# Antibody Fv design against a HicB family antitoxin

Target, a type II toxin-antitoxin system HicB family antitoxin from Bacillota: MKTLNDYMKMAYRMEIVEDKEEGGYVVSYPDLPGCITCGETIEAAVANAVDAKKAWIEAALEEEIEIHEPDNLEEDSGPFKLRIPRSLHR

Starting Fv, numbered sequentially along each chain: VH: EVKLVESGGGLVQPGGSLKLSCATSGFTFSDFPMYWVRQNSEKRLEWVAFIWFNGNIKFYADIVKGRFTISRDNAKNTLYLQMSRLKSEDTAMYYCTRDGEPKKSEHISFGRFEDWGQGTLVTVSA VL: DIQMTQTTSSLSASLGDRVTISCRASQDIYKYLNWYQQKPDGTVKLLIFYASRLQSGVPSRFSGSGSGTDYSLTISNLEQEDIATYFCQQGYRQPLTFGGGTKLEIL

In silico complex, binder last:
């Protein structure tokens, strides 16, 4: 059974979107449904997102919700593990 | 008891504007993300808009983006939907809904519509 | 967008029957699946969340099951007040989407 610390080390993708109407930045994690935060600067928004990830995982472990792991295993690597940069995805 | 009471619906011409209100009571409004959901004449339910508990994060369905604005007044325990450039396909019953009860975290939306108002009817007709 | 399909649009049953309403997602939604009851007067109520968890105040004759793309709502021992339309809804990703509904009539 994986712990909070195990999940915090996993590479969950952040989506960061500038909110031009309200100002600041909104951050969400596509693989952690409903994990959302914001900040006035990118630095603040990302810091808040780390706290949000921790809070989300703590709640999921307490409620016995299945925690989806990041989708980096979809890439077939044969004898190697291959990380494909976003710019090379077709 | 949780109460959500929508108002402000009515008959409006295409291109017109309307502002919906949802008066809330029976819970700490400022703790909850809120939604608008609508149901058309074919009885299909459609999520319309989302607003974070403090109002600083908003999401919209693509078909209303740029025309509708969700807002909240936490001091008055009231949710709003400003609708502009209304079209016939916006004709629907509009429901105010509350997200799931937060445990302790202010960083989670549960993606469910836990409590619903009675709805307010918006009819867009020439 | 995640499409939610309820292939049965209308269903008739007798008092005391057990009925099952199906819902299918166009992709895995990891049990982020909710069920709602809409009475003929338009009143909507959450019944089930996270596929199988019973909302407070909902009778235990309602139950939910499923995983992956396939989910179901079961109503045991049908009562007159169960005349309603039942909707599934996924909470996995925006836009949050609903099934087309299944109208239950009691003969």
């Amino acid at each position: 059974m994986k712990t909070l610390n195990d999940y915090m080390k996993m590479a969950y993708r952040m989506e960061i979107v500038e909110d031009k109407e309200e100002g600041g930045y909104v951050v969400s994690y596509p693989d952690l449904p409903g994990c959302i935060t914001c900040g006035e600067t990118i630095e603040a928004a990302v810091a808040n997102a780390v706290d949000a990830k921790k809070a989300w995982i703590e709640a999921a472990l307490e409620e016995e919700i299945e925690i989806h792991e990041p989708d980096n295993l979809e890439e077939d690597s044969g004898p190697f593990k291959l990380r494909i940069p976003r710019s090379l995805h077709r | 008891e949780v109460k959500l009471v929508e108002s402000g619906g009515g008959l409006v011409q295409p291109g017109g504007s309307l502002k919906l209100s949802c008066a809330t009571s029976g819970f700490t409004f400022s703790d909850f993300p809120m939604y608008w959901v609508r149901q058309n004449s074919e009885k299909r339910l459609e999520w319309v808009a989302f607003i974070w508990f403090n109002g600083n994060i908003k999401f919209y369905a693509d078909i209303v983006k740029g025309r509708f604005t969700i807002s909240r007044d936490n001091a008055k325990n009231t949710l709003y939907l400003q609708m502009s450039r209304l079209k016939s396909e916006d004709t629907a019953m509009y429901y105010c809904t509350r997200d799931g009860e937060p445990k302790k975290s202010e960083h989670i939306s549960f993606g469910r519509f836990e409590d619903w108002g009675q709805g307010t009817l918006v009819t867009v007709s020439a | 967008d995640i499409q939610m399909t309820q292939t049965t649009s209308s269903l008739s049953a007798s008092l005391g029957d057990r009925v099952t309403i199906s819902c299918r997602a166009s992709q895995d939604i990891y049990k982020y699946l909710n069920w709602y009851q809409q009475k003929p007067d338009g009143t909507v109520k959450l019944l089930i969340f996270y596929a199988s968890r019973l909302q407070s105040g909902v009778p235990s004759r309602f139950s939910g099951s499923g995983s992956g793309t396939d989910y179901s709502l079961t109503i045991s021992n049908l009562e007159q007040e169960d005349i309603a339309t039942y909707f599934c809804q996924q909470g996995y990703r925006q836009p949050l989407t609903f099934g087309g509904g299944t109208k239950l009539e009691i003969l």

Nothing was tested in an assay, so all structures and effects on binding are model predictions.

## Round 1: heavy Phe110Arg

Heavy Phe110Arg, in CDR-H3, left predicted binding essentially unchanged, and the starting design remained the reference. Phenylalanine had made no steady contact, whereas arginine formed a salt bridge with Glu63 on a target helix. Heavy Lys103 and light Arg53 already paired with that glutamate, so another positive charge may have added little.

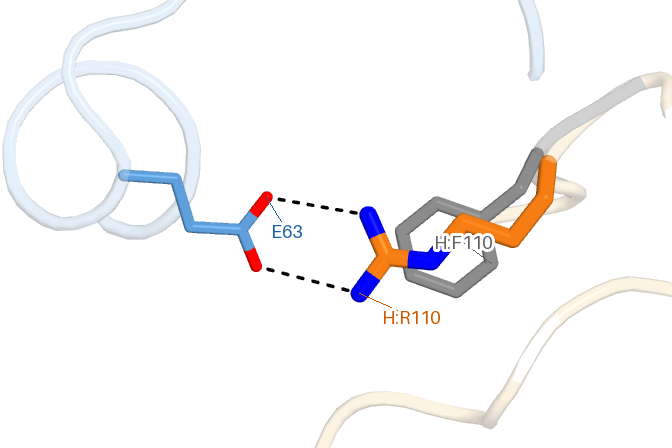
Heavy Phe110Arg and target Glu63, with the old side chain gray, the new one orange and the target blue. Only one of the repeated predictions is pictured each time, with dashes for its possible hydrogen bonds; only those that persist from model to model count as bonds in the text.

## Round 2: heavy Asn54Ile, Gly55Arg, Ser109Gln and Phe110Arg

Together these changes were predicted to improve binding, and the design became the reference. In CDR-H2, where neither old residue had steady contacts, Ile54 grazed target Cys38. Arg55 lay against that strand residue, hydrogen-bonded to the target's Gly23 backbone and formed a salt bridge with its Glu40.

In CDR-H3, Gln109 kept serine's backbone hydrogen bond to target Gly34 and added packing, while Arg110 again paired with target Glu63. Heavy His107 gained hydrogen bonds to target Ile36 and Thr37 as heavy Ile57 left them. No single change could be credited.

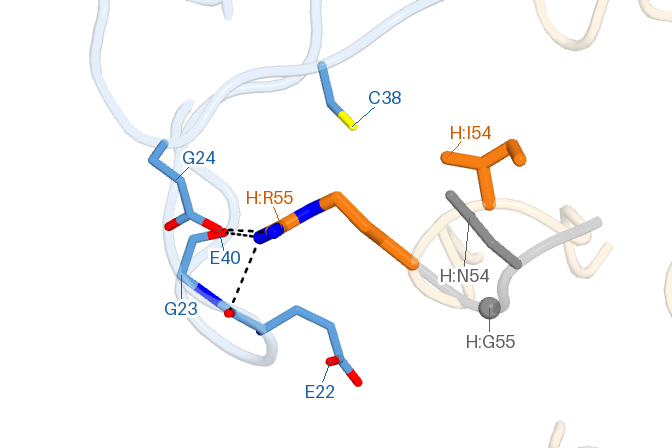
Heavy Gly55Arg and Asn54Ile with target Glu22, Gly23, Cys38 and Glu40.

## Round 3: heavy Gly111Arg

Predicted binding was stronger with heavy Gly111Arg, which was carried forward. Glycine had offered no steady contact at this CDR-H3 position, but arginine rested on the target loop at Pro33 and Gly34. With no new salt bridge, the benefit probably came from covering that surface.

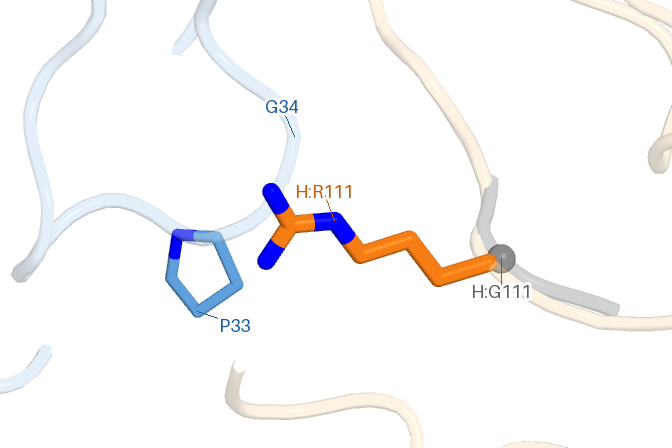
Heavy Gly111Arg with target Pro33 and Gly34.

## Round 4: light Tyr50Lys

Light Tyr50Lys, in CDR-L2, was predicted to impair binding severely and was dropped. Tyrosine had packed against target Ile65 and hydrogen-bonded to the Glu66 backbone. The lysine variant could not be placed on the target with confidence, suggesting that a flexible positive charge was a poor substitute for the ring, despite the acidic surroundings.

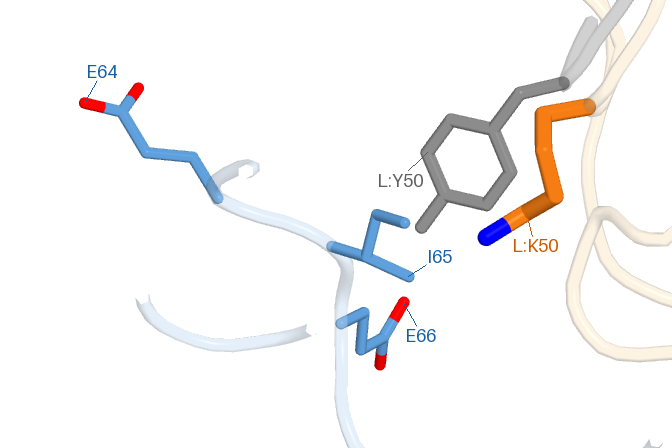
Light Tyr50Lys with target Glu64, Ile65 and Glu66.

## Round 5: heavy Arg55Ile and light Tyr92Phe

This pair scored far below the reference. Heavy Ile55 kept none of arginine's contacts with target Gly23, Cys38 and Glu40, and heavy Phe59 came off target Ile36. In CDR-L3, Phe92 sat on target Pro33 as tyrosine had. The loss of arginine's reach and charge was therefore the likelier cause, though it was not isolated.

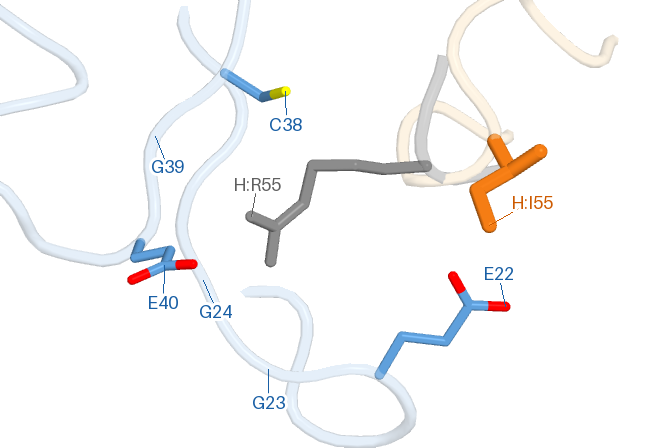
Heavy Arg55Ile with target Gly23, Cys38 and Glu40.

## Round 6: heavy Arg55Leu and Asn56Leu, light Tyr30Leu and Tyr92Asp

The predicted effect of this set was negative, and it was discarded. Both heavy leucines only brushed target Glu22, giving up Arg55's contacts and Asn56's packing on that glutamate. In CDR-L1, Leu30 retained contact with target His68 and added Glu66. Light Asp92 traded packing on target Pro33 for a hydrogen bond to His68. The new contacts apparently did not offset those lost.

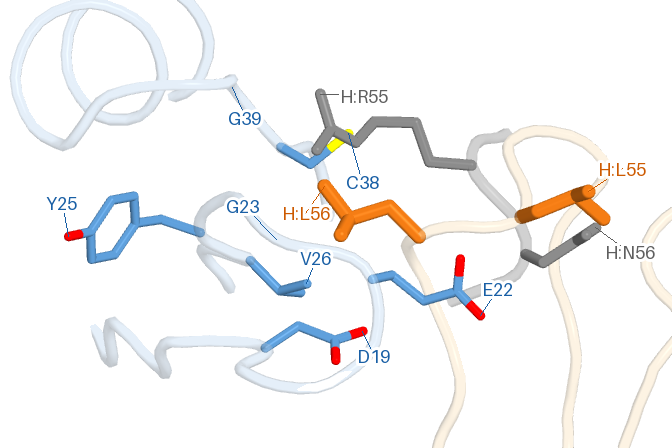
Heavy Arg55Leu and Asn56Leu with target Glu22, Gly23 and Cys38.

## Round 7: heavy Phe59Asn and Lys103His

Predicted binding was about the same with these changes, so the reference stood. Asn59, in CDR-H2, lost phenylalanine's packing on target Ile36. In CDR-H3, Lys103 had by now only grazed target Glu63, while histidine lay against target Ala59 and hydrogen-bonded to Glu62. Loss and gain may have cancelled, or both may have been minor.

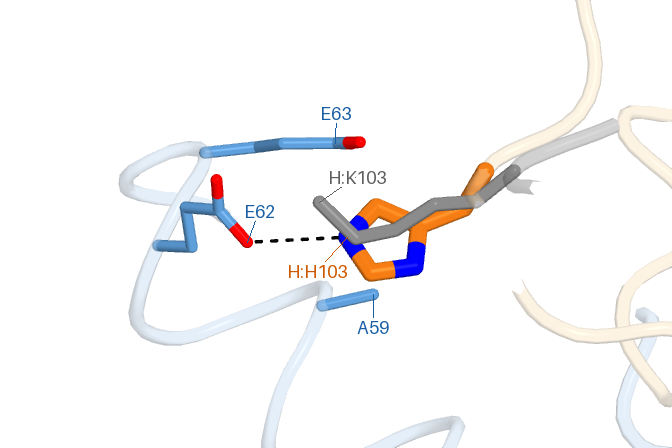
Heavy Lys103His with target Ala59, Glu62 and Glu63.

## Round 8: heavy Arg55Asp, Phe59His, Ile108Tyr and Gln109Thr

Predicted binding was much weaker, and none of these changes was kept. Asp55 lost arginine's contacts and brought a negative charge near target Glu22, a plausible source of repulsion. His59 scarcely reached target Ile36, and Thr109 kept the backbone bond to target Gly34 without the packing. In CDR-H3, Tyr108 extended isoleucine's contact with the target helix from Trp56 to Ala59, but its own effect could not be separated.

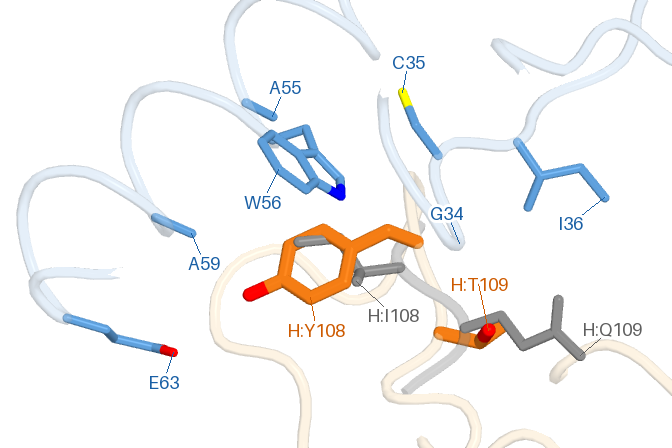
Heavy Ile108Tyr and Gln109Thr with target Gly34, Trp56 and Ala59.

## Round 9: heavy Pro33Asn and light Tyr92Trp

The pair scored above the reference and replaced it. Light Tyr92 had packed only on target Pro33, whereas the broader tryptophan ring also covered Asp31 and His68. Heavy position 33, in CDR-H1, had no steady contact before or after, yet heavy Trp52 gained packing on target Thr37 and Cys38. Wider coverage, an indirect effect of removing the proline, or both could have contributed.

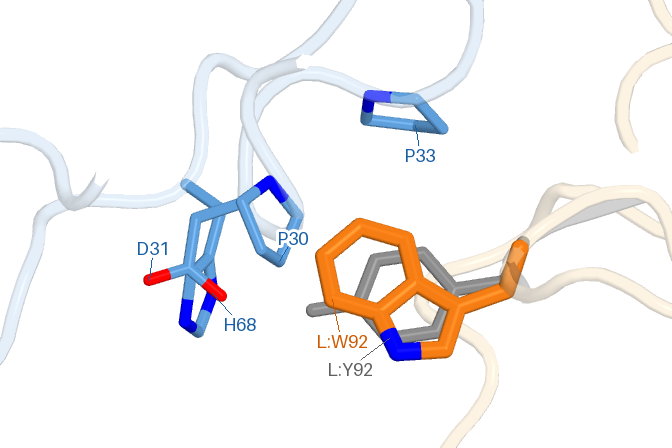
Light Tyr92Trp with target Asp31, Pro33 and His68.

## Round 10: heavy Ile108Thr and light Tyr30Gln

These changes reduced predicted binding and were set aside. Isoleucine had packed on target Trp56, which the smaller, more polar threonine hardly reached, and heavy His107 lost a hydrogen bond to the target's Ile36 backbone. Light Gln30 preserved tyrosine's packing on target His68 and added a hydrogen bond, pointing to heavy 108 as the likelier source of the loss.

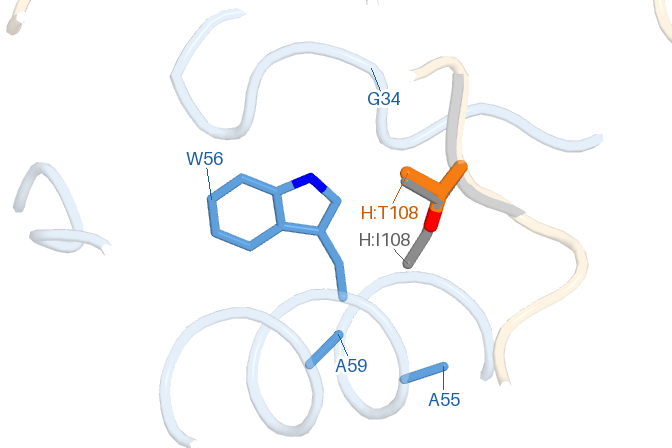
Heavy Ile108Thr with target Gly34 and Trp56.

## Round 11: heavy Lys58Thr and Gln109Ser, light Trp92Tyr and Arg93Ser

The predicted effect was strongly negative, and the reference was retained. In CDR-L3, Ser93 lost arginine's salt bridge with target Asp31, along with its packing and hydrogen bond at Pro30. Tyr92 covered only target Pro33. Heavy Ser109 kept its contacts with target Gly34, and heavy 58 was marginal with either residue, so the weakened hold on the target's Pro30–Pro33 loop probably mattered most.

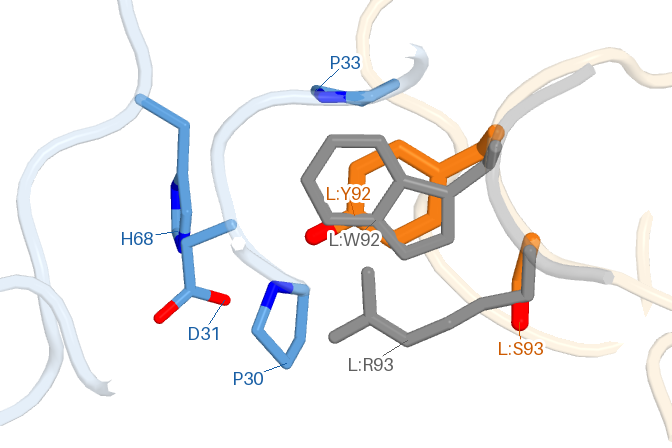
Light Trp92Tyr and Arg93Ser with target Pro30, Asp31, Pro33 and His68.

## Round 12: heavy Ile108Arg and Arg111Leu

This variant scored level with the reference and was not adopted. Arg108 still packed on target Trp56, and Leu111 on target Pro33 and Gly34. Both positions seemed to need enough aliphatic bulk more than a particular charge, although a new salt bridge from heavy Lys104 to target Glu62 could have masked a cost.

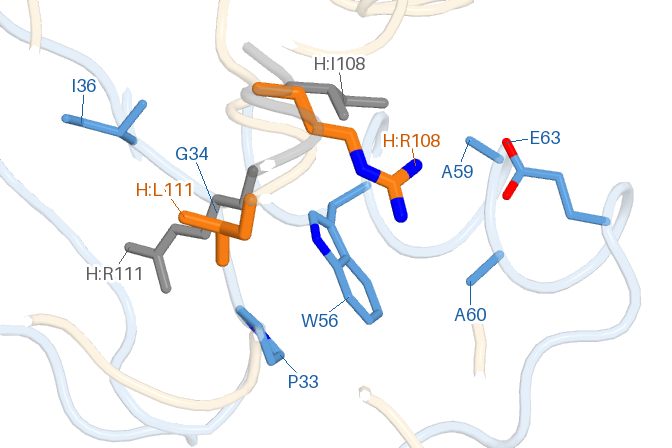
Heavy Ile108Arg and Arg111Leu with target Pro33, Gly34 and Trp56.

## Round 13: heavy Ile57His, Lys103Ile and Arg110Tyr, light Tyr32Phe

Predicted binding showed no clear change, leaving the reference in place. In CDR-H2, His57 kept isoleucine's packing on target Val26 and Cys38 and added a hydrogen bond to Asp19. In CDR-L1, Phe32 stayed on target Pro33 and also reached Ile65. Heavy Ile103 and Tyr110 both lost contact with target Glu63, suggesting that Arg110's salt bridge was dispensable or was compensated elsewhere.

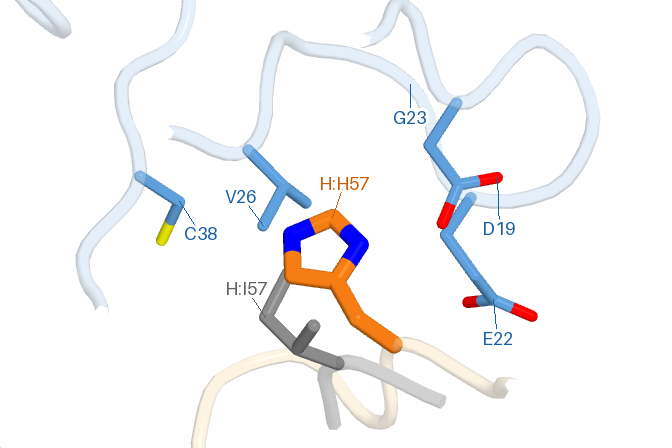
Heavy Ile57His with target Asp19, Val26 and Cys38.

## Round 14: heavy Ser105Arg and light Tyr50Phe

The predicted effect was neutral, and neither change was carried forward. Light Phe50 lost the hydrogen bond to target Glu66 but packed on Ile65 and Glu66, while light Lys31 gained a salt bridge to that glutamate. Heavy Arg105, like the serine, only skimmed the target helix. Set against round 4, this suggested that the ring at light 50 mattered more than its hydroxyl.

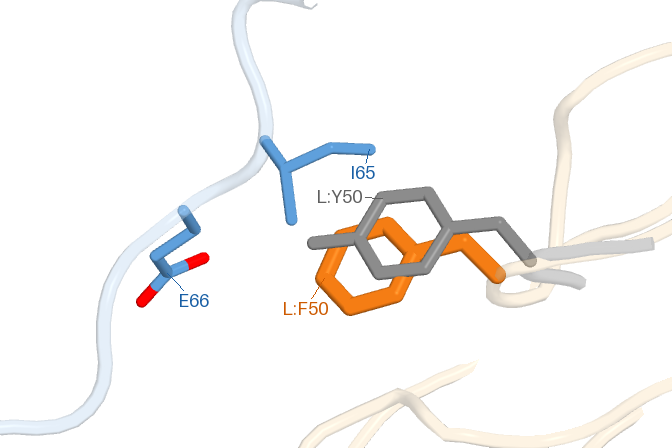
Light Tyr50Phe with target Ile65 and Glu66.

## Round 15: heavy Gln109Ser, Arg110Phe and Arg111Leu, light Trp92Tyr

Predicted binding fell far below that of the reference, which stayed. Heavy Ser109 lost packing on target Gly34, heavy Phe110 lost the bridge to target Glu63, and light Tyr92 no longer covered target Asp31 or His68. Heavy Leu111 preserved arginine's packing. Ser109 and Tyr92 had also appeared in round 11, making them suspects, though several losses may have added up.

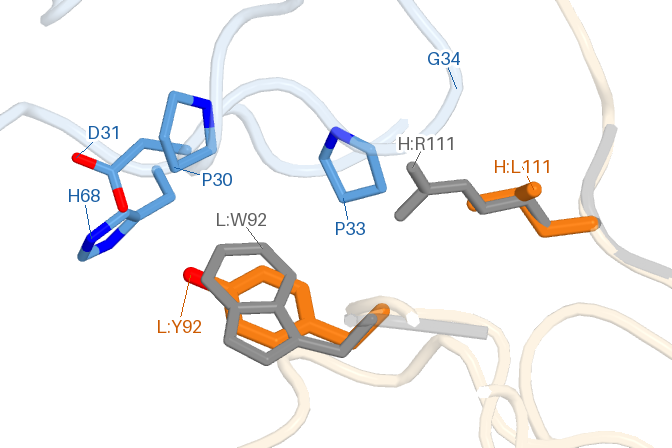
Light Trp92Tyr and heavy Arg111Leu with target Asp31, Pro33, Gly34 and His68.

## Round 16: heavy Trp52Ser and Arg55His, light Tyr30Asp and Tyr50His

This combination was predicted to impair binding greatly and was rejected. The pose shifted. In CDR-H2, Ser52 lost tryptophan's packing along the target strand from Ile36 to Cys38, and His55 left Cys38 to graze target Pro33. Light Asp30 and His50 abandoned the target's Ile65–His68 loop and hydrogen-bonded to its Glu40 instead. Removing several large side chains at once probably unseated the Fv.

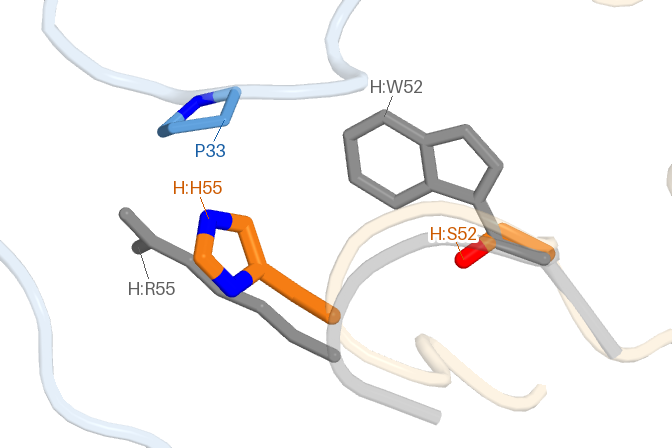
Heavy Arg55His and Trp52Ser with target Pro33, the old binder laid onto the new pose.

## Round 17: light Tyr32Ile and Arg53Gly

Predicted binding was weaker with this pair, which was not kept. Light Ile32 still packed on target Pro33. In CDR-L2, Gly53 could not replace arginine's hydrogen bonds to the backbone of target Glu63 and Glu64, and light Tyr50 lost its bond to target Glu66. A looser hold on that stretch was the likelier explanation, despite a new salt bridge from light Lys31 to Glu66.

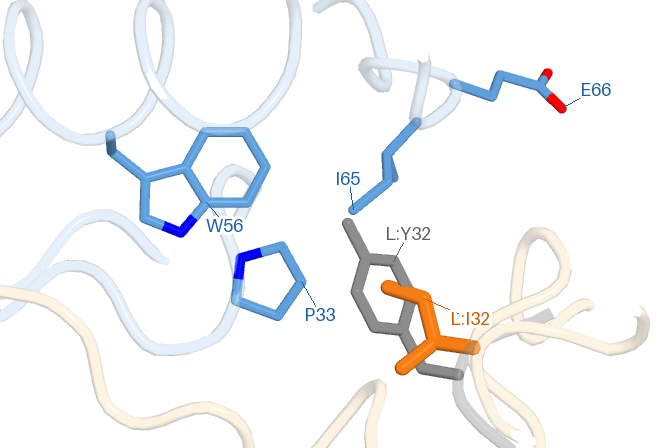
Light Tyr32Ile with target Pro33, Trp56 and Ile65.

## Final design

The round 9 design was the best overall, with a confidently modelled interface and much stronger predicted binding than the start. It carried heavy Pro33Asn, Asn54Ile, Gly55Arg, Ser109Gln, Phe110Arg and Gly111Arg, plus light Tyr92Trp.

Its sequence: VH: EVKLVESGGGLVQPGGSLKLSCATSGFTFSDFNMYWVRQNSEKRLEWVAFIWFIRNIKFYADIVKGRFTISRDNAKNTLYLQMSRLKSEDTAMYYCTRDGEPKKSEHIQRRRFEDWGQGTLVTVSA VL: DIQMTQTTSSLSASLGDRVTISCRASQDIYKYLNWYQQKPDGTVKLLIFYASRLQSGVPSRFSGSGSGTDYSLTISNLEQEDIATYFCQQGWRQPLTFGGGTKLEIL

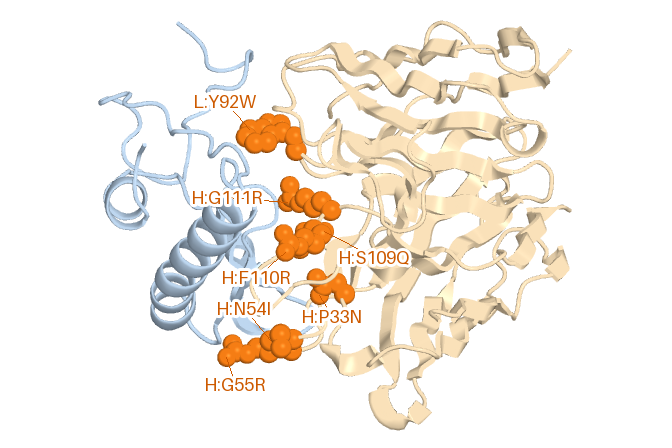
The final complex, with the target pale blue, the binder pale orange and side chains that differ from the start as orange spheres.

## What the target wants from a binder

The predictions favored broad coverage of the target's Pro30–Gly34 loop, with tryptophan at light 92, arginine at light 93 for the acidic Asp31, glutamine at heavy 109, and arginine or leucine at heavy 111. Along the target's Ile36–Cys38 strand, they favored heavy Trp52 and Arg55 for packing and His107 for hydrogen bonds. Target Trp56 suited isoleucine or arginine at heavy 108, and the Glu63–Glu66 stretch suited tyrosine or phenylalanine at light 50 alongside light Arg53.

The changes to avoid were lysine at light 50, replacement of heavy Arg55, and small residues at heavy 52 or 108 and light 53 or 93. Only the lysine was tested alone, so the others remained inferences. Overall, the predictions favored keeping these packing contacts and backbone hydrogen bonds over adding charge against target Glu63.